A tyrosine on one helix of the target, a polymerase beta nucleotidyltransferase domain-containing protein from unclassified Candidatus Latescibacteria, offers a broad aromatic surface to a binder. The site runs along that helix, through a loop and onto a neighboring strand. The binder is a 65-residue minibinder with three helices.

Target sequence: MRPLEDYIAYWKQQAVKQVNVDVDIRDRATREARQLAGVLAQTYSAKKVYLFGSLARKDTRFAGTSDIDLVVEGLPPDCFYEALGDLLTRSDFMVDLKPLEGLCEPLRSRIGREGILLYG

Starting binder sequence: MKNLTRAERRRNRRKFRHMVRKWRRARRQGINYSSEAFKAALVKFLEENGPDEELIDLLLEVMEE

Predicted structure:
Amino acid sequence: MRPLEDYIAYWKQQAVKQVNVDVDIRDRATREARQLAGVLAQTYSAKKVYLFGSLARKDTRFAGTSDIDLVVEGLPPDCFYEALGDLLTRSDFMVDLKPLEGLCEPLRSRIGREGILLYG
Amino acid sequence: MKNLTRAERRRNRRKFRHMVRKWRRARRQGINYSSEAFKAALVKFLEENGPDEELIDLLLEVMEE
Repeated sequence: MRPLEDYIAYWKQQAVKQVNVDVDIRDRATREARQLAGVLAQTYSAKKVYLFGSLARKDTRFAGTSDIDLVVEGLPPDCFYEALGDLLTRSDFMVDLKPLEGLCEPLRSRIGREGILLYG
Repeated sequence: MKNLTRAERRRNRRKFRHMVRKWRRARRQGINYSSEAFKAALVKFLEENGPDEELIDLLLEVMEE
């Protein structure tokens, strides 16, 4: 049986490795979110794009199975599903896209205050 | 024909099902999206990402809605 000190050291090393992996995943997802905002703006004429959800909040964990949550203002309704499919094709992460115009208060105002503006 | 790993197929299935669930939810809530635009987007997604039998079956189900 391994001494207790060896098990503690092993578990500490695994925790450090997981934190470094989580930071790398969050950084990649953030770069992708900015690229996806560019697609919404340039290909689909969106006026503003906000990052929301766990990726926008530093006090939450973002893992490889987490969603990139985007709220878009001024996306033509006829383009919504084509845009969503295009974002999903481009991204290594699941992407959830919501039109700001379809959100009720107080959530709509909260996006403007707490969301990270990626474009607009 | 695109050669996909098992992990890539799983991700494509999750993404496709996400689109379908989102559309079905919006329709139940009375949100006015074109079903023609949605169905075209699903076909485009399969063409770009590599269809499989499970996704083709789901697409056919959606096309009848």

Nothing here is measured in a laboratory: the structures are computed, and each effect is judged by how a predictive model rates the interface.

The tyrosine is the target's Tyr81, which meets the binder's Trp23, Tyr33, Phe38 and Ala41 at the outset. The binder's first helix also reaches the target's Leu88, Met94 and Asp96. Every substitution is made in the binder, and each variant is built on and compared with the best design so far.

## Variant 1: position 45

Changing phenylalanine 45 to tyrosine leaves predicted binding essentially unchanged. In the second helix, phenylalanine lies against the target's Gly85, and tyrosine keeps that contact while also reaching Leu88. The hydroxyl seems to be accommodated without benefit, so phenylalanine stays.

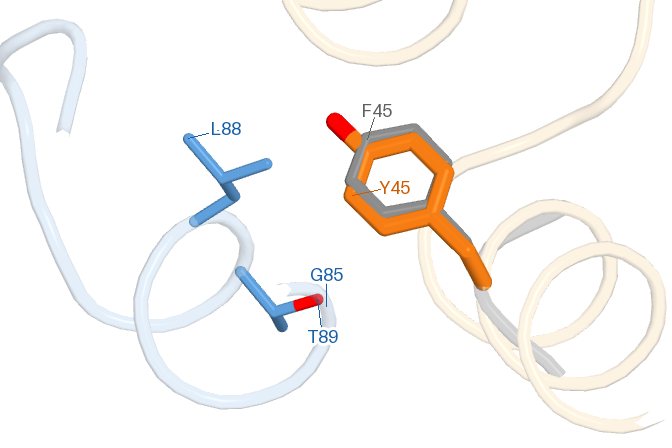
Phenylalanine 45 to tyrosine beside target Gly85, Leu88 and Thr89, with the old side chain in gray, the new one in orange and target residues in blue. Here and below, any dashes link polar atoms that lie close in one sampled model; only those that persist from model to model count as bonds in the text.

## Variant 2: position 53

With glutamate 53 changed to proline, predicted binding is improved. Neither residue makes a lasting contact with the target, and the binder's Phe45 loses its contact with target Gly85, so the interface does not explain the gain. Proline may steady the start of the third helix. This variant becomes the best design so far.

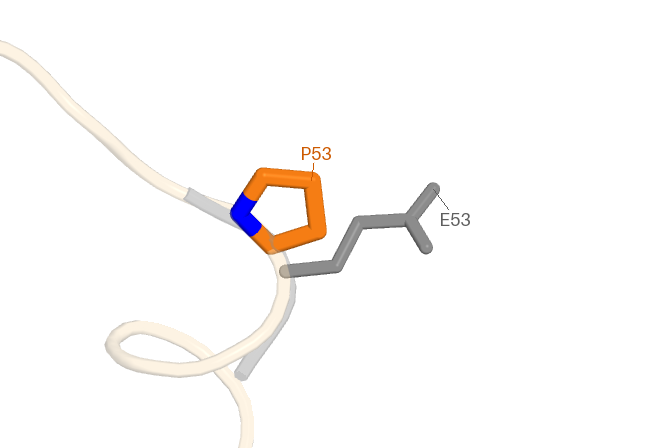
Glutamate 53 to proline, with no target residue near enough to be drawn.

## Variant 3: position 23

The substitution of tryptophan 23 to leucine is computed to be highly unfavorable. From the first helix, tryptophan rests against the target's Tyr81, whereas leucine only grazes it. A new contact between binder Lys22 and target Leu84 does not compensate. The smaller side chain probably leaves too much of the tyrosine ring uncovered.

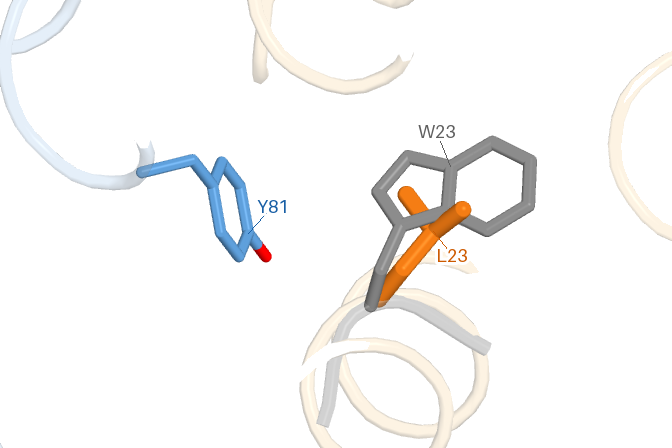
Tryptophan 23 to leucine beside target Tyr81.

## Variant 4: position 23

Changing tryptophan 23 to methionine also comes out behind in the prediction, though less severely. Methionine is long enough to keep the contact with the target's Tyr81, but a flexible chain presumably fits it less well than a broad, rigid ring. Tryptophan is retained.

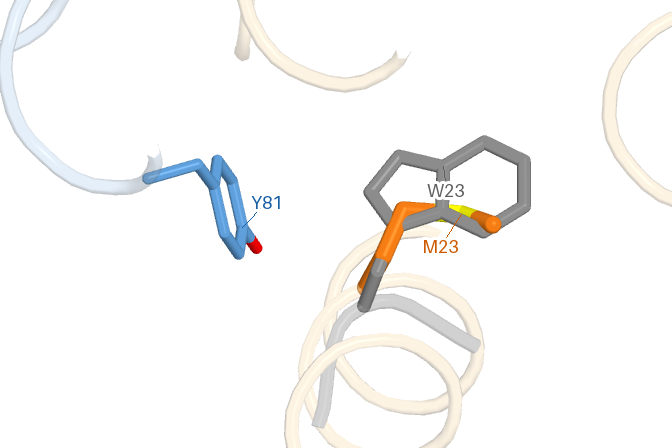
Tryptophan 23 to methionine beside target Tyr81.

## Variant 5: position 8

Predicted binding is about the same after changing glutamate 8 to glutamine. This position, early in the first helix, has no persistent contact with the target in either form, which may be why removing its charge matters little. The substitution is not kept.

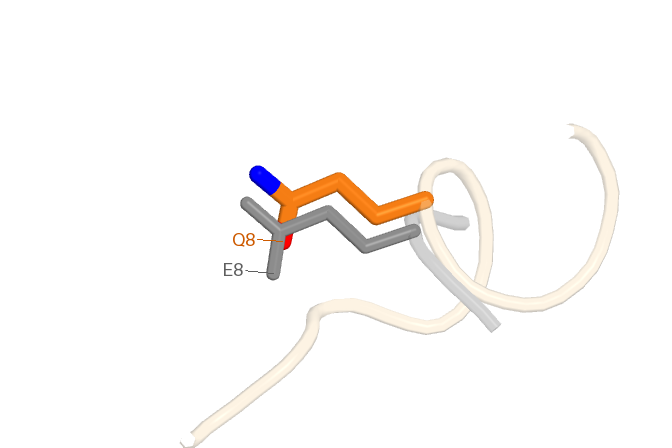
Glutamate 8 to glutamine, with no target residue close enough to appear.

## Variant 6: position 41

Changing alanine 41 to asparagine makes predicted binding much weaker. Alanine's methyl group, on the second helix, sits against the target's Tyr81, and with asparagine the binder can no longer be placed reliably. A larger, polar group is probably hard to bury in this close fit.

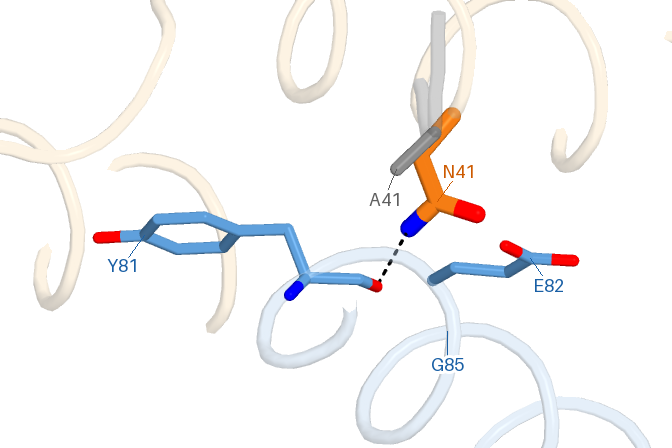
Alanine 41 to asparagine near target Tyr81, Glu82 and Gly85.

## Variant 7: positions 14, 15 and 22

A variant combining arginine 14 to methionine, lysine 15 to glutamate and lysine 22 to arginine is far inferior by the score, and its position on the target is uncertain. All three lie in the first helix. Beforehand, Arg14 touches the target's Met94, and Lys15 hydrogen-bonds to the backbone of target Leu88 and Ser91. Lys22 lies against target Phe80, forms a salt bridge with Asp96 and hydrogen-bonds to the backbone of Leu97.

Glutamate cannot donate lysine's hydrogen bonds, and arginine might crowd the like-charged target Lys98, but the loss cannot be assigned to any one substitution.

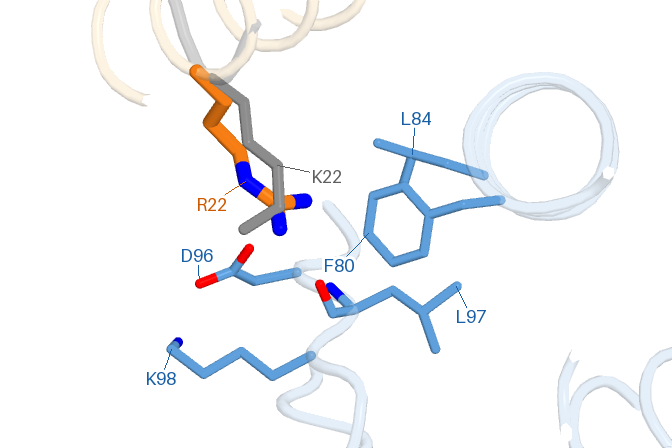
Lysine 22 to arginine, overlaid on the earlier design's pose, near target Phe80, Asp96, Leu97 and Lys98.

## Variant 8: position 15

On its own, lysine 15 to methionine sharply reduces predicted binding and leaves no dependable model of the complex. Lysine lays its carbon chain along the target's Leu88 and Met94, while its amino group bonds to backbone where the target helix ends. Methionine offers a similar chain without the donor, suggesting that those hydrogen bonds help anchor this design.

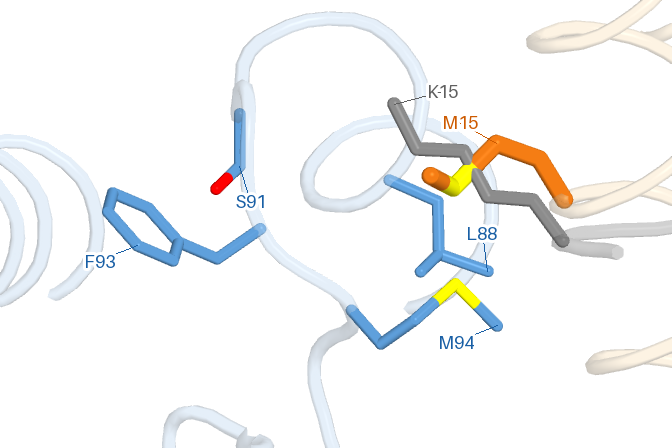
Lysine 15 to methionine near target Leu88, Ser91, Phe93 and Met94.

## Variant 9: positions 15, 26 and 33

Together, lysine 15 to leucine, alanine 26 to methionine and tyrosine 33 to phenylalanine come out ahead in the prediction, and all are carried forward. Alanine in the first helix scarcely reaches the target's Tyr81, but methionine contacts Phe80, Tyr81 and Pro99. In the following loop, Tyr33 by now touches only target Tyr81, whereas phenylalanine also meets Pro77, Phe80 and Pro99. Both substitutions extend nonpolar contact over a patch of target rings.

Leu15 still touches target Leu88 and Met94 but loses the hydrogen bonds, and binder His18 loses contact with target Asp96. The binder's Arg11 now bonds to the backbone of target Leu88, Thr89 and Ser91, which may explain why losing lysine is tolerated here. This variant alone cannot apportion the credit.

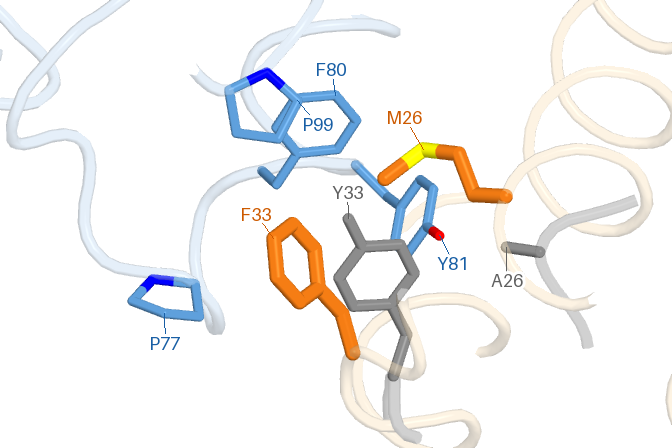
Tyrosine 33 to phenylalanine and alanine 26 to methionine beside target Pro77, Phe80, Tyr81 and Pro99.

## Variant 10: positions 26, 38 and 41

Predicted binding is greatly reduced by methionine 26 to arginine, phenylalanine 38 to tyrosine and alanine 41 to methionine. All three original residues touch the target's Tyr81, with Ala41 also meeting Glu82, and the variant finds no trustworthy placement. Charge on a nonpolar patch, an added hydroxyl or extra bulk in a tight space could each be responsible.

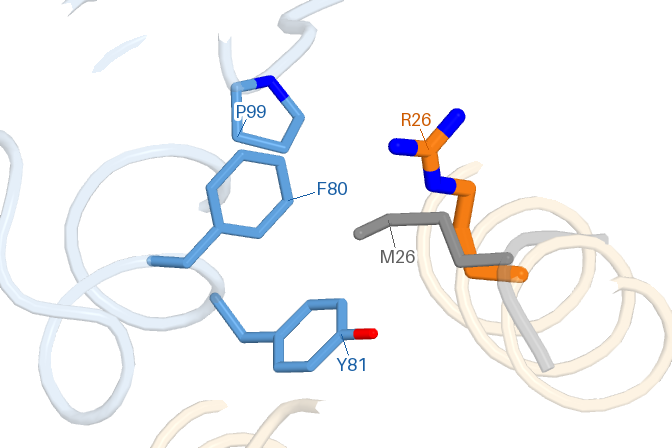
Methionine 26 to arginine, superimposed on the earlier design's pose, near target Phe80, Tyr81 and Pro99.

## Variant 11: positions 15, 19 and 41

The combination of leucine 15 to lysine, methionine 19 to asparagine and alanine 41 to proline falls far behind in the prediction, with no convincing arrangement of the complex. Leu15 and Met19 previously share the target's Leu88, with Met19 also covering Gly85. Asparagine would shorten that cover and make it polar, and proline could distort the second helix where it meets target Tyr81. These effects are not separated here.

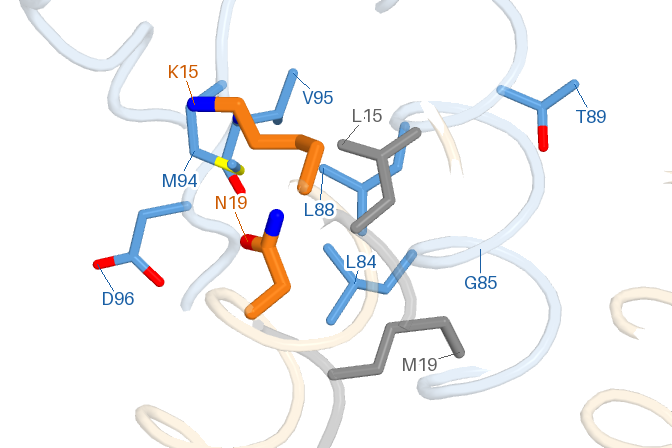
Methionine 19 to asparagine and leucine 15 to lysine, laid onto the earlier design's pose, near target Leu84, Gly85, Leu88 and Met94.

## Variant 12: position 38

Changing phenylalanine 38 to alanine is computed to be unfavorable. Alanine still touches the target's Tyr81 but offers much less surface. Farther along the second helix, Asn49 loses its hydrogen bond to target Thr89, so the ring may also help seat that helix. Phenylalanine stays.

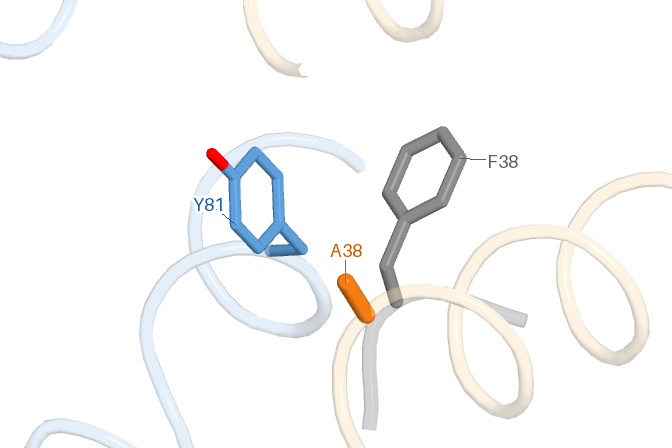
Phenylalanine 38 to alanine beside target Tyr81.

## Variant 13: position 23

Tried in the design that carries Met26 and Phe33, tryptophan 23 to leucine again gives much weaker predicted binding. This time the binder has no reliable placement at all. The added contacts nearby apparently cannot replace tryptophan's contact with the target's Tyr81.

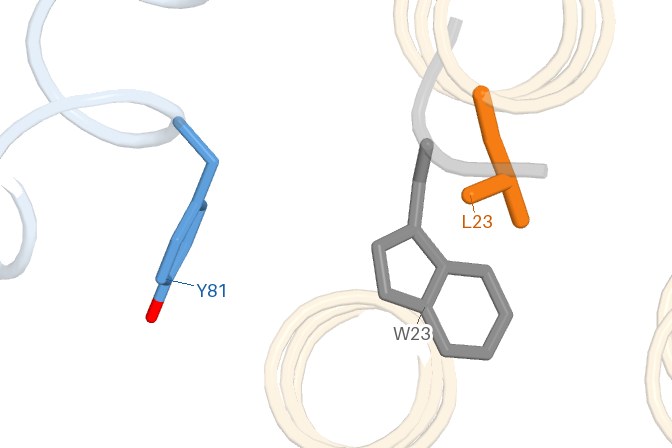
Tryptophan 23 to leucine next to target Tyr81.

## Variant 14: position 23

In the same background, tryptophan 23 to methionine is far inferior by the score, a larger penalty than before. Methionine reached the target's Tyr81 in the earlier design, but here the whole arrangement is uncertain. The contacts do not explain that difference, although every replacement tried points to a preference for the large ring.

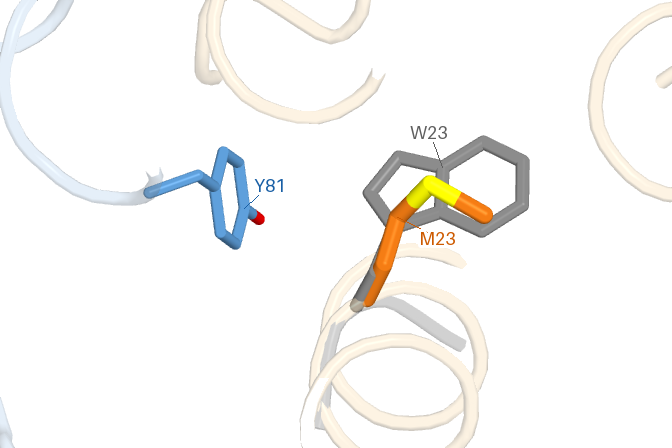
Tryptophan 23 to methionine, overlaid on the earlier design's pose, next to target Tyr81.

## Variant 15: position 33

Changing phenylalanine 33 to methionine greatly reduces predicted binding. Methionine reaches the same target residues, Pro77, Phe80, Tyr81 and Pro99, and the only contact lost is between binder Lys22 and target Phe80. That hardly accounts for so large an effect. A flat ring may fit the patch more closely, or hold the binder's loop more firmly.

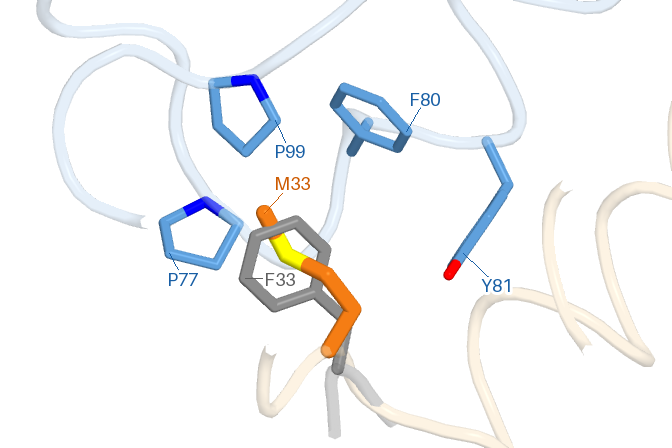
Phenylalanine 33 to methionine among target Pro77, Phe80, Tyr81 and Pro99.

## Variant 16: position 15

Changing leucine 15 to lysine, with nothing else altered, makes predicted binding stronger and gives a new best design so far. Lysine keeps the contacts with target Leu88 and Met94 and restores the hydrogen bonds to the backbone of Leu88 and Ser91. Binder His18 regains target Asp96, while Arg11 gives up its bonds to target Leu88 and Thr89, and Arg14 leaves Met94.

Lysine probably suits this spot because it supplies both a nonpolar chain and a donor. The result implies that the gain in variant 9 comes from Met26, Phe33 or both, and that the loss in variant 11 involves Asn19, Pro41 or both.

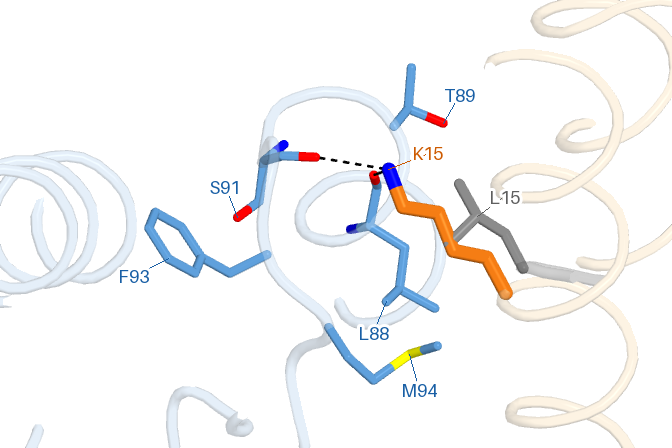
Leucine 15 to lysine near target Leu88, Thr89, Ser91 and Met94.

## Variant 17: position 44

Lysine 44 to valine makes no appreciable difference to predicted binding. The salt bridge from the second helix to the target's Glu82 disappears, and valine forms no stable contact in its place. Ion pairs exposed to water often contribute little, which may be the case here. Lysine is retained.

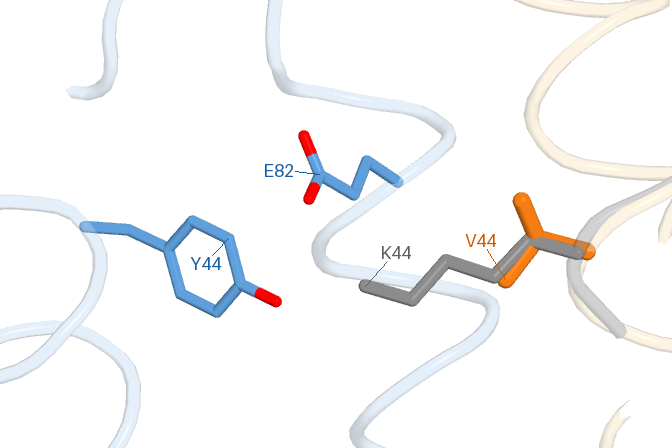
Lysine 44 to valine near target Tyr44 and Glu82.

## Variant 18: positions 18, 34 and 38

Changing histidine 18 to asparagine, serine 34 to phenylalanine and phenylalanine 38 to isoleucine is computed to be very unfavorable, and the binder's placement becomes unreliable. His18 normally lies against the target's Leu88, Met94 and Asp96 and hydrogen-bonds to the backbone of Val95. Ser34, in the loop, only brushes target Asp78 and Tyr81, while Phe38 rests on Tyr81. Losing either ring, or forcing one into the loop, could explain the result.

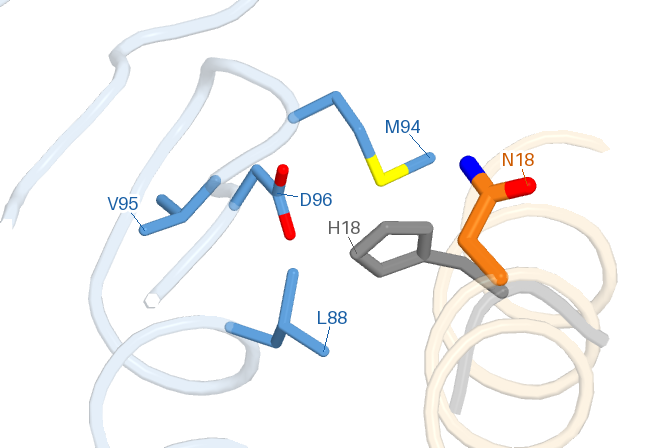
Histidine 18 to asparagine, laid onto the earlier design's pose, near target Leu88, Met94, Val95 and Asp96.

## What the predictions favor

The best design overall is variant 16, which differs from the start by alanine 26 to methionine, tyrosine 33 to phenylalanine and glutamate 53 to proline. Its predicted binding is much stronger than the starting design's, and its interface is modelled with confidence.

Final binder sequence: MKNLTRAERRRNRRKFRHMVRKWRRMRRQGINFSSEAFKAALVKFLEENGPDPELIDLLLEVMEE

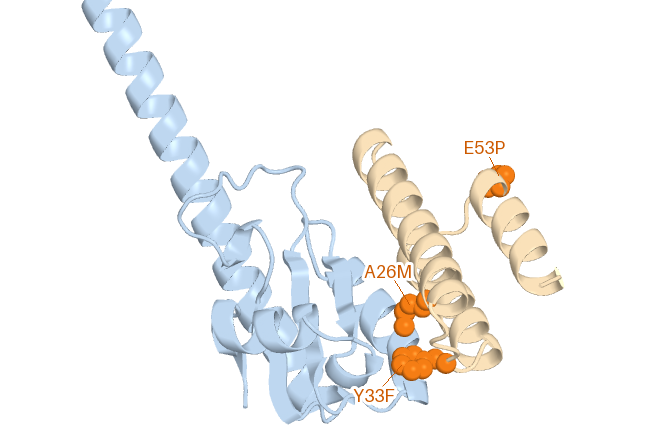
The final complex, with the target in pale blue, the binder in pale orange and side chains that differ from the start as orange spheres.

The predictions favor a close, nonpolar enclosure of the target's Tyr81. The binder provides it with rings at Trp23, Phe33 and Phe38 and a small side chain at Ala41, while Met26 and Phe33 extend the contact to target Phe80 and Pro99. Toward the end of the target helix, binder position 15 does best with lysine, which combines nonpolar contact with hydrogen bonds to backbone.

The binder's His18, Met19 and Lys22 span the target's helix and strand. They are changed only in combinations, so the case for keeping them rests mainly on their contacts. Proline is favored at binder position 53, away from the interface, while positions 8, 44 and 45 tolerate the substitutions tried.

The changes to avoid, according to the predictions, are replacing the rings around target Tyr81 with aliphatic side chains, enlarging binder position 41, and removing the donor at position 15 with nothing to take its place.